# Editing a minibinder against a RimI-like acetylase

The target is a ribosomal protein S18 acetylase RimI-like enzyme from Actinomycetes.

Target sequence: MTDVVDLRPITDDDATLLVVATAGNLSWSGQHFTEADVRTRPEFRHYTRLVGSRGDFGFVALRAGVPVGVGWALFLPADDPGYGFVDGAIPEISLWVRADARGSGVGRMLLRRLQHEAVLKRIPKLSLSVEEGNRAARLYAAEGFVPVVGREDDGVMLWSGEAAVGTPRSR

Starting binder: MSRNIEAVVDGYRIRLLSLEPEPYYAKARLYVEDPEGNEKEIVVRVLRDGDRWLMRQVVRVIRGDKAVTPAMRAAIGEFVDRYL

Modelled complex:
């Protein structure tokens, strides 16, 4: 808690962390999906690997060198969509924070870093899916995500960073 | 096509209102009445598991109180597993 949280880009060495994060995200509401489920089911597995040629990106949050969270953005295609899919040109984001680090601002830090990276890469929009009652919905709303008309039953929200696209920003 | 599936699970009366397929899951719209008679209409995401459906998550509460208790969630899961 007293140590600074650092962010670094996700690399191929983080594959196990993404499996853990995906399993954790799937299990928050009492349904238990294992890491083995995440590795074997295609609807989960596609969340566990960044494809650089596709433009995927993400960040690991570290406290004293130990991962405490991860945030990532995937350009999943229309024929292999994620839960928050809107369009092939709009990456879907995921966030996960280790239970003992929740409530300390790590989730907001990761989200803002993803939004900043989207601006730097000239990606005008980010999407996600969040289920009813998930506290993360408040974070997303506070950071500018809005429900997508006609996709409310999917829990889909969208962020638009268009106002910042024409001006490079440091960070 | 509409399906006429209704059951009582652990005191919850649950009825399937519609089942809309997607590439990796379906959206099941459900009517749910708790043991006290309080009504809800909800959307749940269900996953294909062989010839059966498995409850994944409650996505939205369309009508009724927003809280979905662990007991209600378990009853919905059993409804999906046994009757859907």
């Amino acid at each position: 808690m007293t140590d600074v949280v650092d962010l670094r880009p996700i690399t191929d060495d983080d594959a196990t962390l993404l499996v853990v994060a995906t399993a954790g995200n799937l299990s928050w509401s009492g349904q238990h999906f294992t890491e083995a489920d995440v590795r074997t089911r295609p609807e989960f597995r596609h969340y566990t690997r960044l494809v650089g040629s596709r433009g995927d990106f993400g960040f690991v949050a570290l406290r004293a060198g130990v991962p405490v969270g991860v945030g990532w953005a995937l350009f999943l295609p229309a024929d292999d969509p994620g839960y928050g899919f809107v369009d092939g040109a709009i990456p879907e984001i995921s966030l996960w924070v280790r239970a003992d680090a929740r409530g300390s601002g790590v989730g907001r830090m990761l989200l803002r870093r993803l939004q900043h990276e989207a601006v730097l890469k000239r990606i005008p929009k980010l999407s996600l899916s969040v289920e009813e009652g998930n506290r993360a919905a408040r974070l997303y709303a506070a950071e500018g995500f809005v429900p997508v008309v006609g996709r409310e039953d999917d829990g889909v929200m969208l962020w638009s960073g268009e106002a910042a696209v024409g001006t490079p920003r440091s960070r | 096509m509409s399906r006429n599936i209704e059951a009582v699970v652990d005191g919850y009366r649950i009825r399937l209102l519609s089942l809309e397929p997607e590439p990796y899951y379906a959206k099941a719209r459900l009517y749910v009445e708790d043991p006290e008679g309080n009504e809800k209409e909800i959307v749940v995401r269900v996953l294909r598991d062989g010839d059966r459906w498995l409850m994944r998550q409650v996505v939205r509460v369309i009508r009724g109180d927003k809280a979905v208790t662990p007991a209600m969630r378990a009853a919905i899961g059993e409804f999906v597993d046994r009757y859907l």

Every structure here, and every gain, loss or tie in binding, is computed rather than measured.

## The binder's loop at positions 23 to 25 and nearby strands

True or false: changing the starting binder by V to T at position 43, R to E at position 45 and R to H at position 56 is predicted to favor binding.

False; it is predicted to disfavor binding. These strand edits remove positive charge, but neither the variant nor the starting design docks reliably, so contacts cannot explain the result. The start remains the baseline, the best design so far.

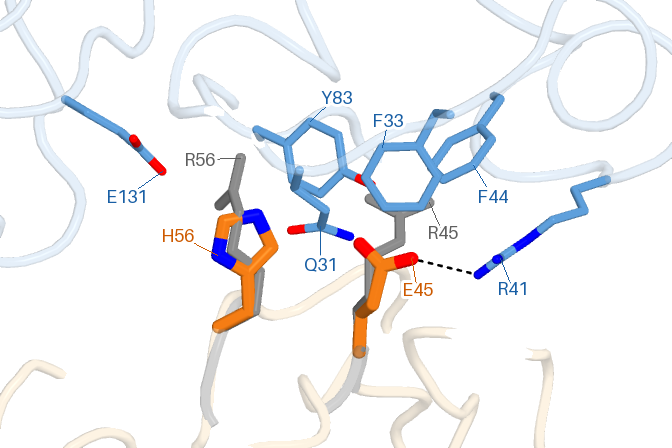
R to H at position 56 and R to E at position 45, with the old binder overlaid on the new pose, old side chains gray, new ones orange, and target residues including F33, Y83 and E131 blue. Throughout, dashed lines are the polar contacts of just the one model drawn; the text counts only contacts that most of the models share.

What happens to predicted affinity with Y to D at position 24, D to Y at position 49 and R to F at position 73?

Predicted affinity falls, and the baseline stays. The loop trades a ring for an acid, while the fourth strand and the helix trade charges for rings. The binder's placement remains too uncertain to show why this fares worse.

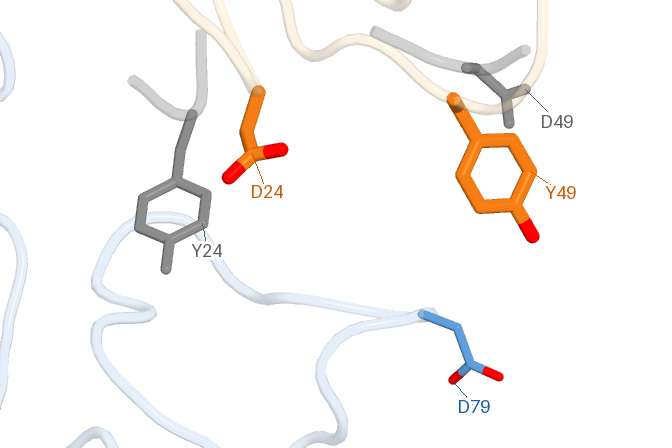
Y to D at position 24 and D to Y at position 49, with target D79 and the old binder overlaid on the new pose.

Classify modelled binding after Y to T at position 24 as increased, decreased or unchanged.

Modelled binding is decreased, so the edit is dropped. As a lone edit, it suggests that tyrosine suits this loop position better than small, branched threonine, though there are no trustworthy contacts to compare.

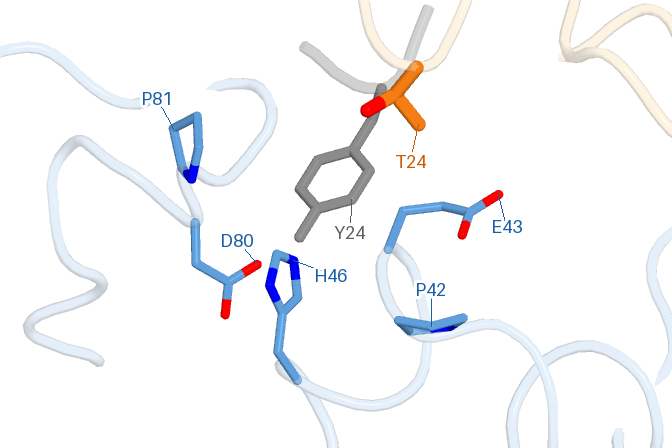
Y to T at position 24, with target P42, E43, H46, D80 and P81.

Which direction does computed binding move with Y to F at position 25, K to L at position 27 and R to S at position 48?

Computed binding moves downward, leaving the baseline in place. The loop loses a hydroxyl, and the third and fourth strands lose positive charges. Without a dependable pose, the cause stays open.

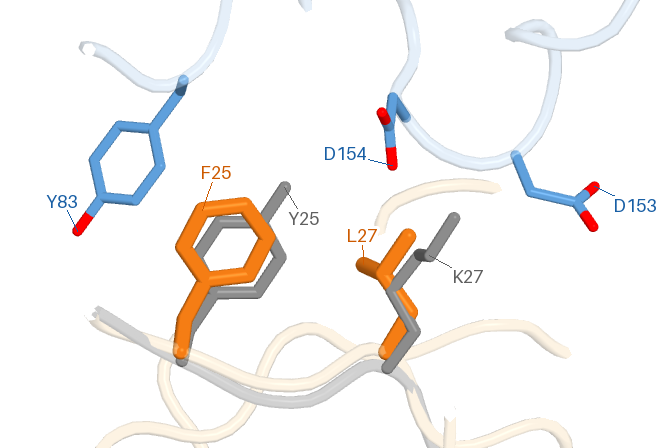
K to L at position 27 and Y to F at position 25, with target Y83, D153 and D154.

Is a variant with Y to W at position 25, K to F at position 27 and L to I at position 47 expected to gain or lose affinity?

It is expected to lose affinity and is set aside. Added aromatic bulk in the loop and third strand, with altered branching in the fourth, still yields no convincing complex to interpret.

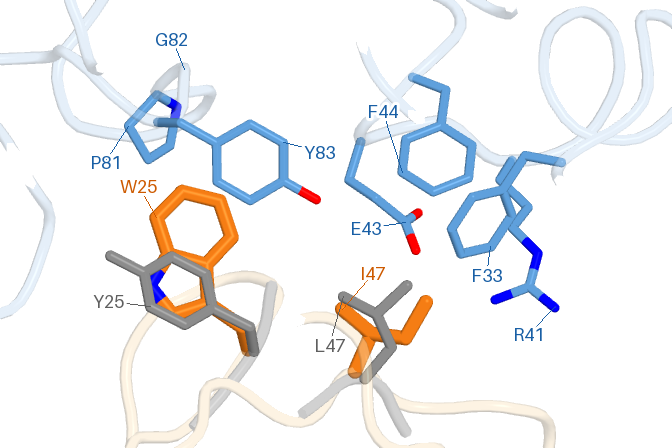
L to I at position 47 and Y to W at position 25, with target residues including F33, F44 and Y83.

Suppose the binder receives L to M at position 47, R to Y at position 48 and V to A at position 59. What happens to predicted binding?

Predicted binding decreases, and the start is still the baseline. The fourth strand gains a flexible side chain and a ring, and a fifth-strand side chain shrinks. Docking is again too doubtful to supply a reason.

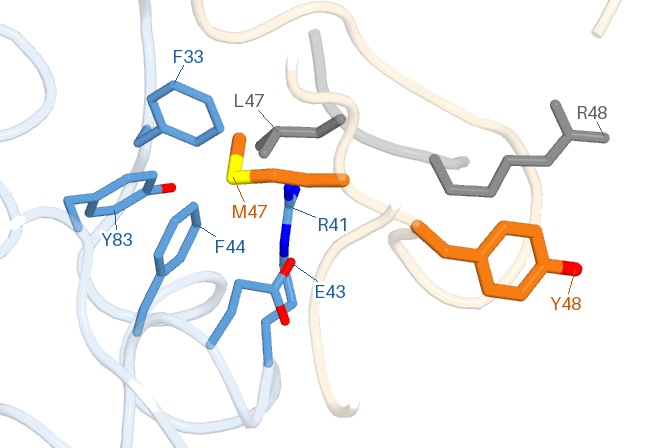
L to M at position 47 and R to Y at position 48, with target residues including F33, R41 and F44.

True or false: relative to the baseline, P to K at position 23, L to I at position 54 and P to N at position 70 are predicted to favor binding.

True; predicted binding improves, and this variant becomes the baseline. A credible pose appears, in which binder K23 hydrogen-bonds to the backbone of target D79 and binder I54, on the fifth strand, rests against target F33. Binder N70, in the helix, makes no lasting contact.

Lysine plausibly suits the acidic target loop, and removing prolines may let the binder's backbone adjust. The edits arrive together, so none can take the credit alone.

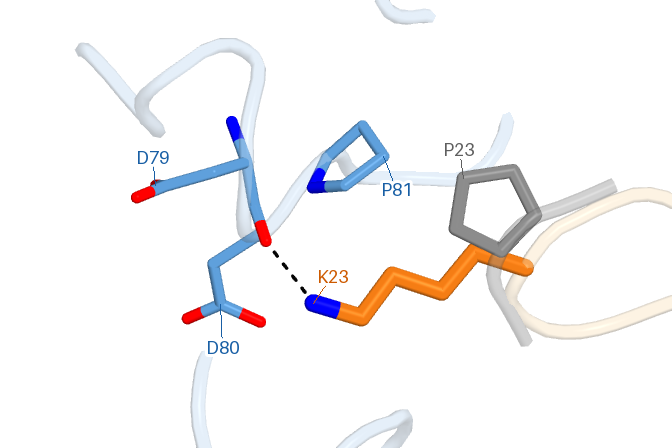
P to K at position 23, with target D79, D80 and P81.

What happens to modelled affinity with Y to N at position 24, R to V at position 48 and V to I at position 59?

Modelled affinity falls sharply, and the edits are discarded. In the baseline, binder Y24 nestles against target E43, H46, D80 and P81 and hydrogen-bonds to that D80. The backbone of binder R48 bonds to target R41, while binder V59 only grazes target E132.

The variant has no reliable pose. Asparagine cannot cover the surface that tyrosine does, which is a plausible cause, although the other edits may contribute.

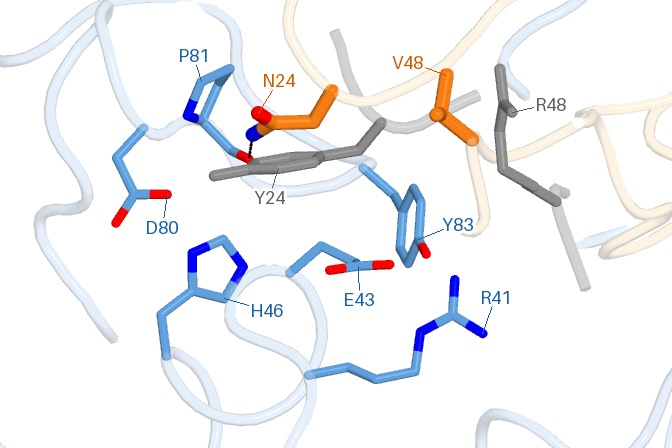
Y to N at position 24 and R to V at position 48, with target residues including R41, E43 and D80.

## The binder's fifth strand and its surroundings

Which direction does predicted binding move with R to L at position 56?

Predicted binding moves strongly upward, giving a new baseline. Binder R56, on the fifth strand, forms a salt bridge with target E131 and hydrogen bonds with target L26 and S29. With leucine the pose shifts: binder L56 lies against target F33, F44 and Y83, and its backbone bonds to target Q31. This aromatic patch probably suits a nonpolar side chain better than a charged one.

The shift may help elsewhere too. Binder V59 gains a backbone-to-backbone hydrogen bond with target E132, binder K23 and Y24 gain packing against target D79 and P42 respectively, and binder R45 no longer sits near the like-charged target R151. Binder Y25 gives up its hydrogen bond and packing with target D154.

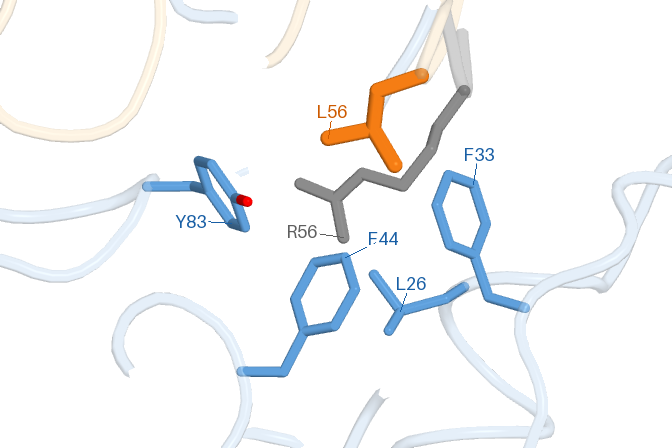
R to L at position 56, with target L26, F33, F44 and Y83 and the old binder overlaid on the new pose.

Is a variant with D to E at position 49, M to V at position 55 and N to M at position 70 expected to gain or lose affinity?

Likely neither; predicted affinity roughly holds, and the baseline is kept. Binder D49 has a salt bridge with target R41 that the longer glutamate does not reproduce. Positions 55 and 70 lose faint contacts with target F33 and S29 respectively. Binder R73 gains a hydrogen bond to the backbone of target S29, which may offset these losses.

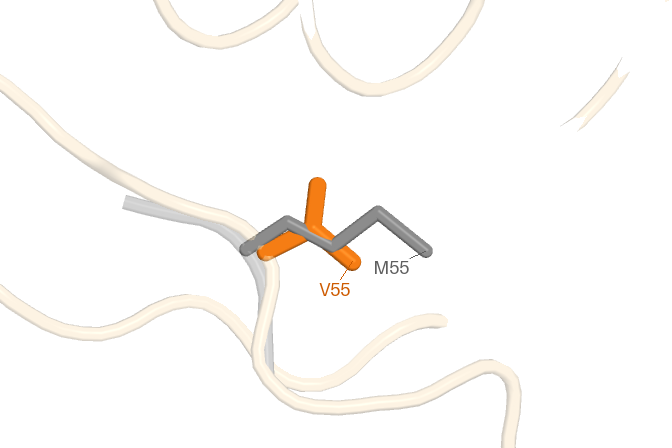
M to V at position 55, with no target residue near enough to be drawn.

Suppose the edits are Y to F at position 24, L to I at position 56 and K to I at position 66. What happens to computed binding?

Computed binding decreases greatly, so none is kept. Lacking the hydroxyl, binder F24 loses the hydrogen bond to target D80. It still lies against target D80 and P81, but no longer against P42, E43 or H46. Binder I56 reaches only target F33 in the aromatic patch, perhaps because isoleucine branches closer to the backbone than leucine.

Binder I66, in a loop, meets target E132 more fully than lysine does, but binder R48 and V58 lose backbone bonds to the target. Positions 24 and 56 are both reasonable suspects.

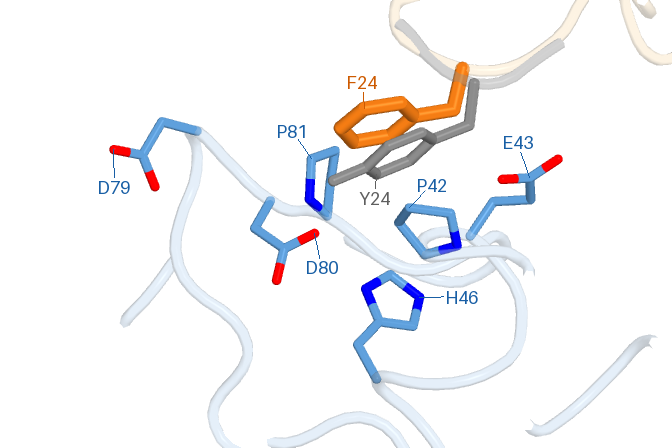
Y to F at position 24, with target residues including P42, E43, D80 and P81.

True or false: K to H at position 27, D to N at position 49 and L to M at position 56 are predicted to favor binding.

False; they are predicted to disfavor it strongly, and the baseline stands. Binder H27 hydrogen-bonds to target D153 and D154 but lacks lysine's salt bridge to the latter. Neutral binder N49 likewise loses the bridge to target R41. Binder M56 still covers the aromatic patch but loses the backbone bond to target Q31, and binder K23 and Y24 lose some packing. The missing charge pairs may matter, though this trial does not isolate them.

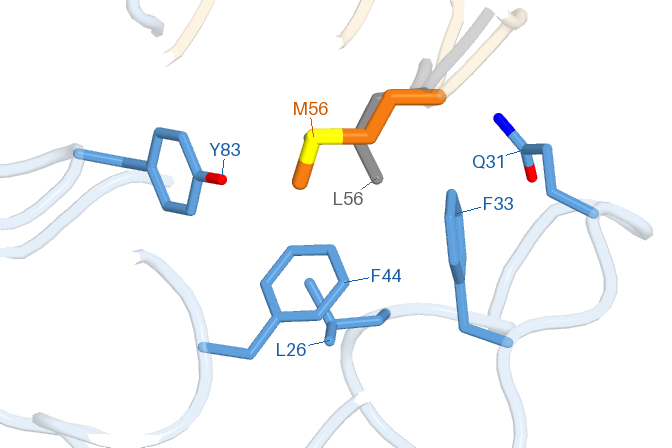
L to M at position 56, with target L26, Q31, F33, F44 and Y83.

## The binder's loops, helix and fourth strand

What happens to predicted affinity when Y to H at position 25 is introduced?

Predicted affinity falls steeply, and tyrosine stays in the baseline. Both rings sit against target Y83. Histidine is smaller and more polar, but the contacts do not explain so large a drop.

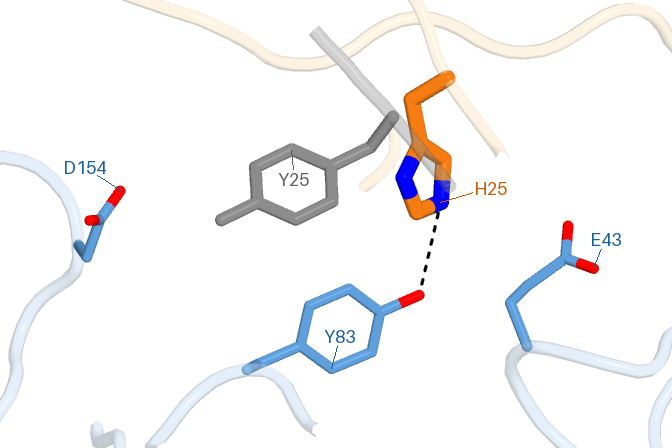
Y to H at position 25, with target E43, Y83 and D154.

Is modelled binding increased, decreased or unchanged by V to A at position 44, R to P at position 48 and M to I at position 55?

Modelled binding is increased, and all three edits join the baseline. Position 44 has no steady target contact before or after. Binder P48 keeps the backbone bond to target R41, which evidently needs no arginine side chain on the binder. Binder I55 brushes target Q31 as well as F33.

Binder Y24 loses its packing with target H46, and binder V58 its backbone bond with target E132, so contacts do not account for the gain. Proline might help by stiffening the local backbone.

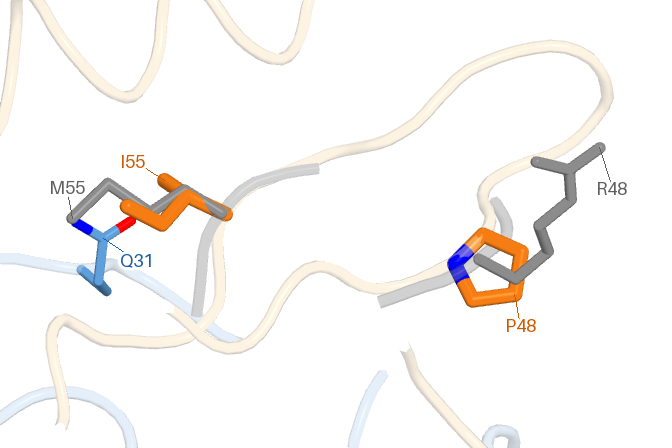
R to P at position 48 and M to I at position 55, with target Q31.

Which direction does computed binding move with K to H at position 66?

Computed binding stays about flat, and the edit is not kept. Binder K66 only skims target E132, whereas histidine hydrogen-bonds to it. Such a bond may gain little over the bonds both groups can make with water.

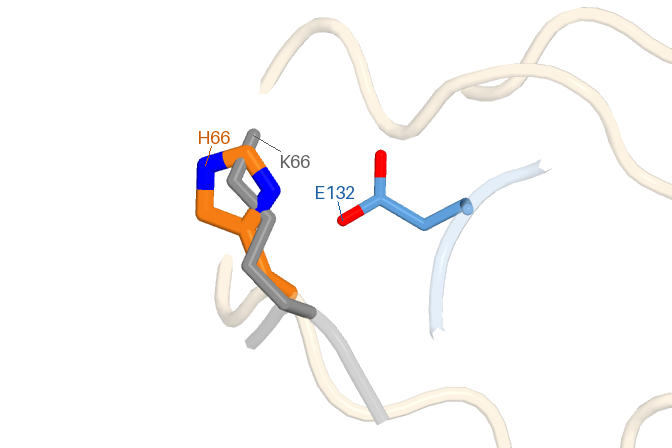
K to H at position 66, with target E132.

Is a variant with Y to H at position 25, R to T at position 73 and D to N at position 81 expected to gain or lose affinity?

It is expected to gain affinity and becomes the baseline. Binder H25 lies against target Y83, as tyrosine does. In the helix, binder T73 touches target S29 more lightly than arginine, and position 81 still has no steady contact. Binder K27 gains packing with target D153, and binder V68 with target E132.

Histidine at position 25 fares far worse as a lone edit to the earlier baseline. Either its effect depends on the surrounding sequence, or the accompanying edits outweigh its cost.

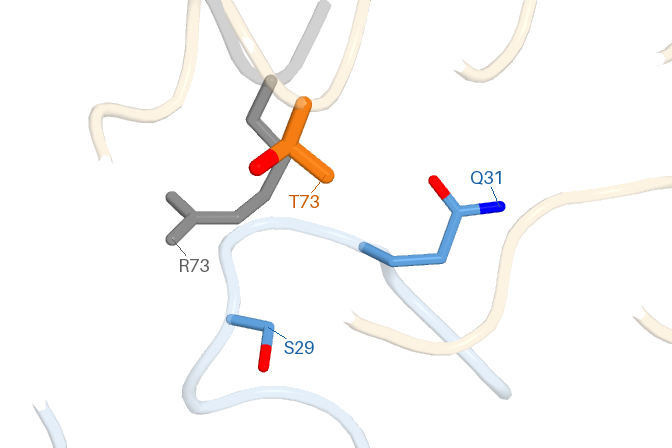
R to T at position 73, with target S29 and Q31.

Suppose the binder takes L to W at position 47, I to V at position 55 and T to R at position 73. What happens to predicted binding?

Predicted binding decreases sharply, and the baseline holds. Binder L47 sits against target F33 and F44, whereas tryptophan contacts target R41 and E43, perhaps because it is too bulky for the aromatic patch. Position 55 remains marginal, and binder R73 hydrogen-bonds to target S29.

Binder R45 gains a salt bridge with target D154 but loses hydrogen bonds to target S129 and the backbones of target Y83 and D154. Tryptophan is a plausible but unproven cause.

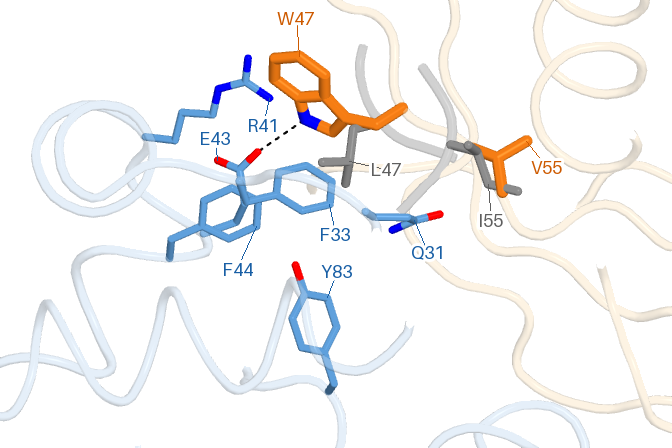
L to W at position 47 and I to V at position 55, with target residues including F33, R41, E43 and F44.

True or false: K to G at position 23, A to S at position 67 and N to P at position 70 are predicted to favor binding.

False; predicted binding is much weaker, and the edits are dropped. Glycine loses the hydrogen bond and packing that binder K23 makes with target D79. Loop position 67 has no steady contact either way, and binder P70 loses light contacts with target S29 and G30. New interactions, including a salt bridge from binder R45 to target D154, do not compensate. The missing lysine, the returning proline or both may be responsible.

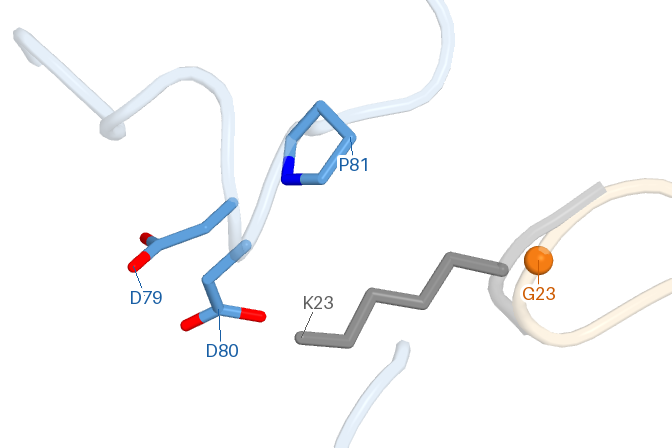
K to G at position 23, with target D79, D80 and P81.

## The whole interface

The best design overall is: MSRNIEAVVDGYRIRLLSLEPEKYHAKARLYVEDPEGNEKEIVARVLPDGDRWIILQVVRVIRGDKAVTNAMTAAIGEFVNRYL

It differs from the start at K23, H25, A44, P48, I54, I55, L56, N70, T73 and N81. Its interface is confidently modelled, and its predicted binding is far better than the start's.

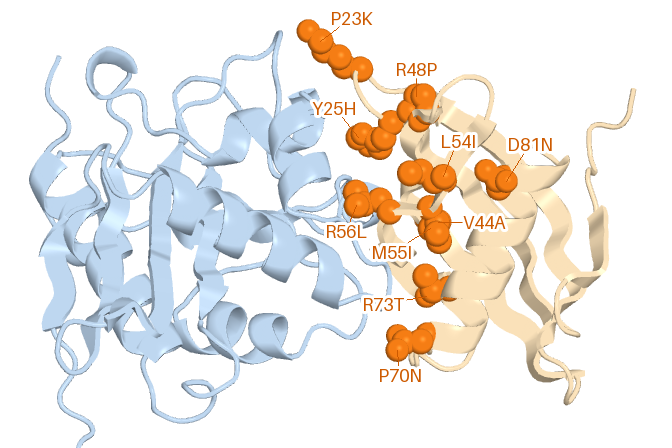
The final complex, with the target pale blue, the binder pale orange and side chains that differ from the start as orange spheres.

The predictions favor medium-sized aliphatic side chains against target F33, F44 and Y83, supplied by binder L47, I54 and L56. Leucine at position 56 has the clearest support, because its benefit appears in a lone edit. Near target D79 and D80, they favor binder K23 and a tyrosine, with both ring and hydroxyl, at position 24.

They also favor complementary charge. Binder K27, R29 and R60 pair with target D153 or D154, and binder D49 with target R41, while binder R45 hydrogen-bonds to target Y83, S129 and D154. The backbones of binder V59 and V61 hold target E132. These roles rest on modelled contacts rather than isolated edits.

The predictions disfavor arginine at position 56 and, with less certainty about the individual cause, variants that put isoleucine or methionine there, replace binder Y24, put tryptophan at position 47, or remove binder K23 or K27. Histidine at position 25 does well only alongside other edits, and an added hydrogen bond or salt bridge does not by itself ensure better predicted binding.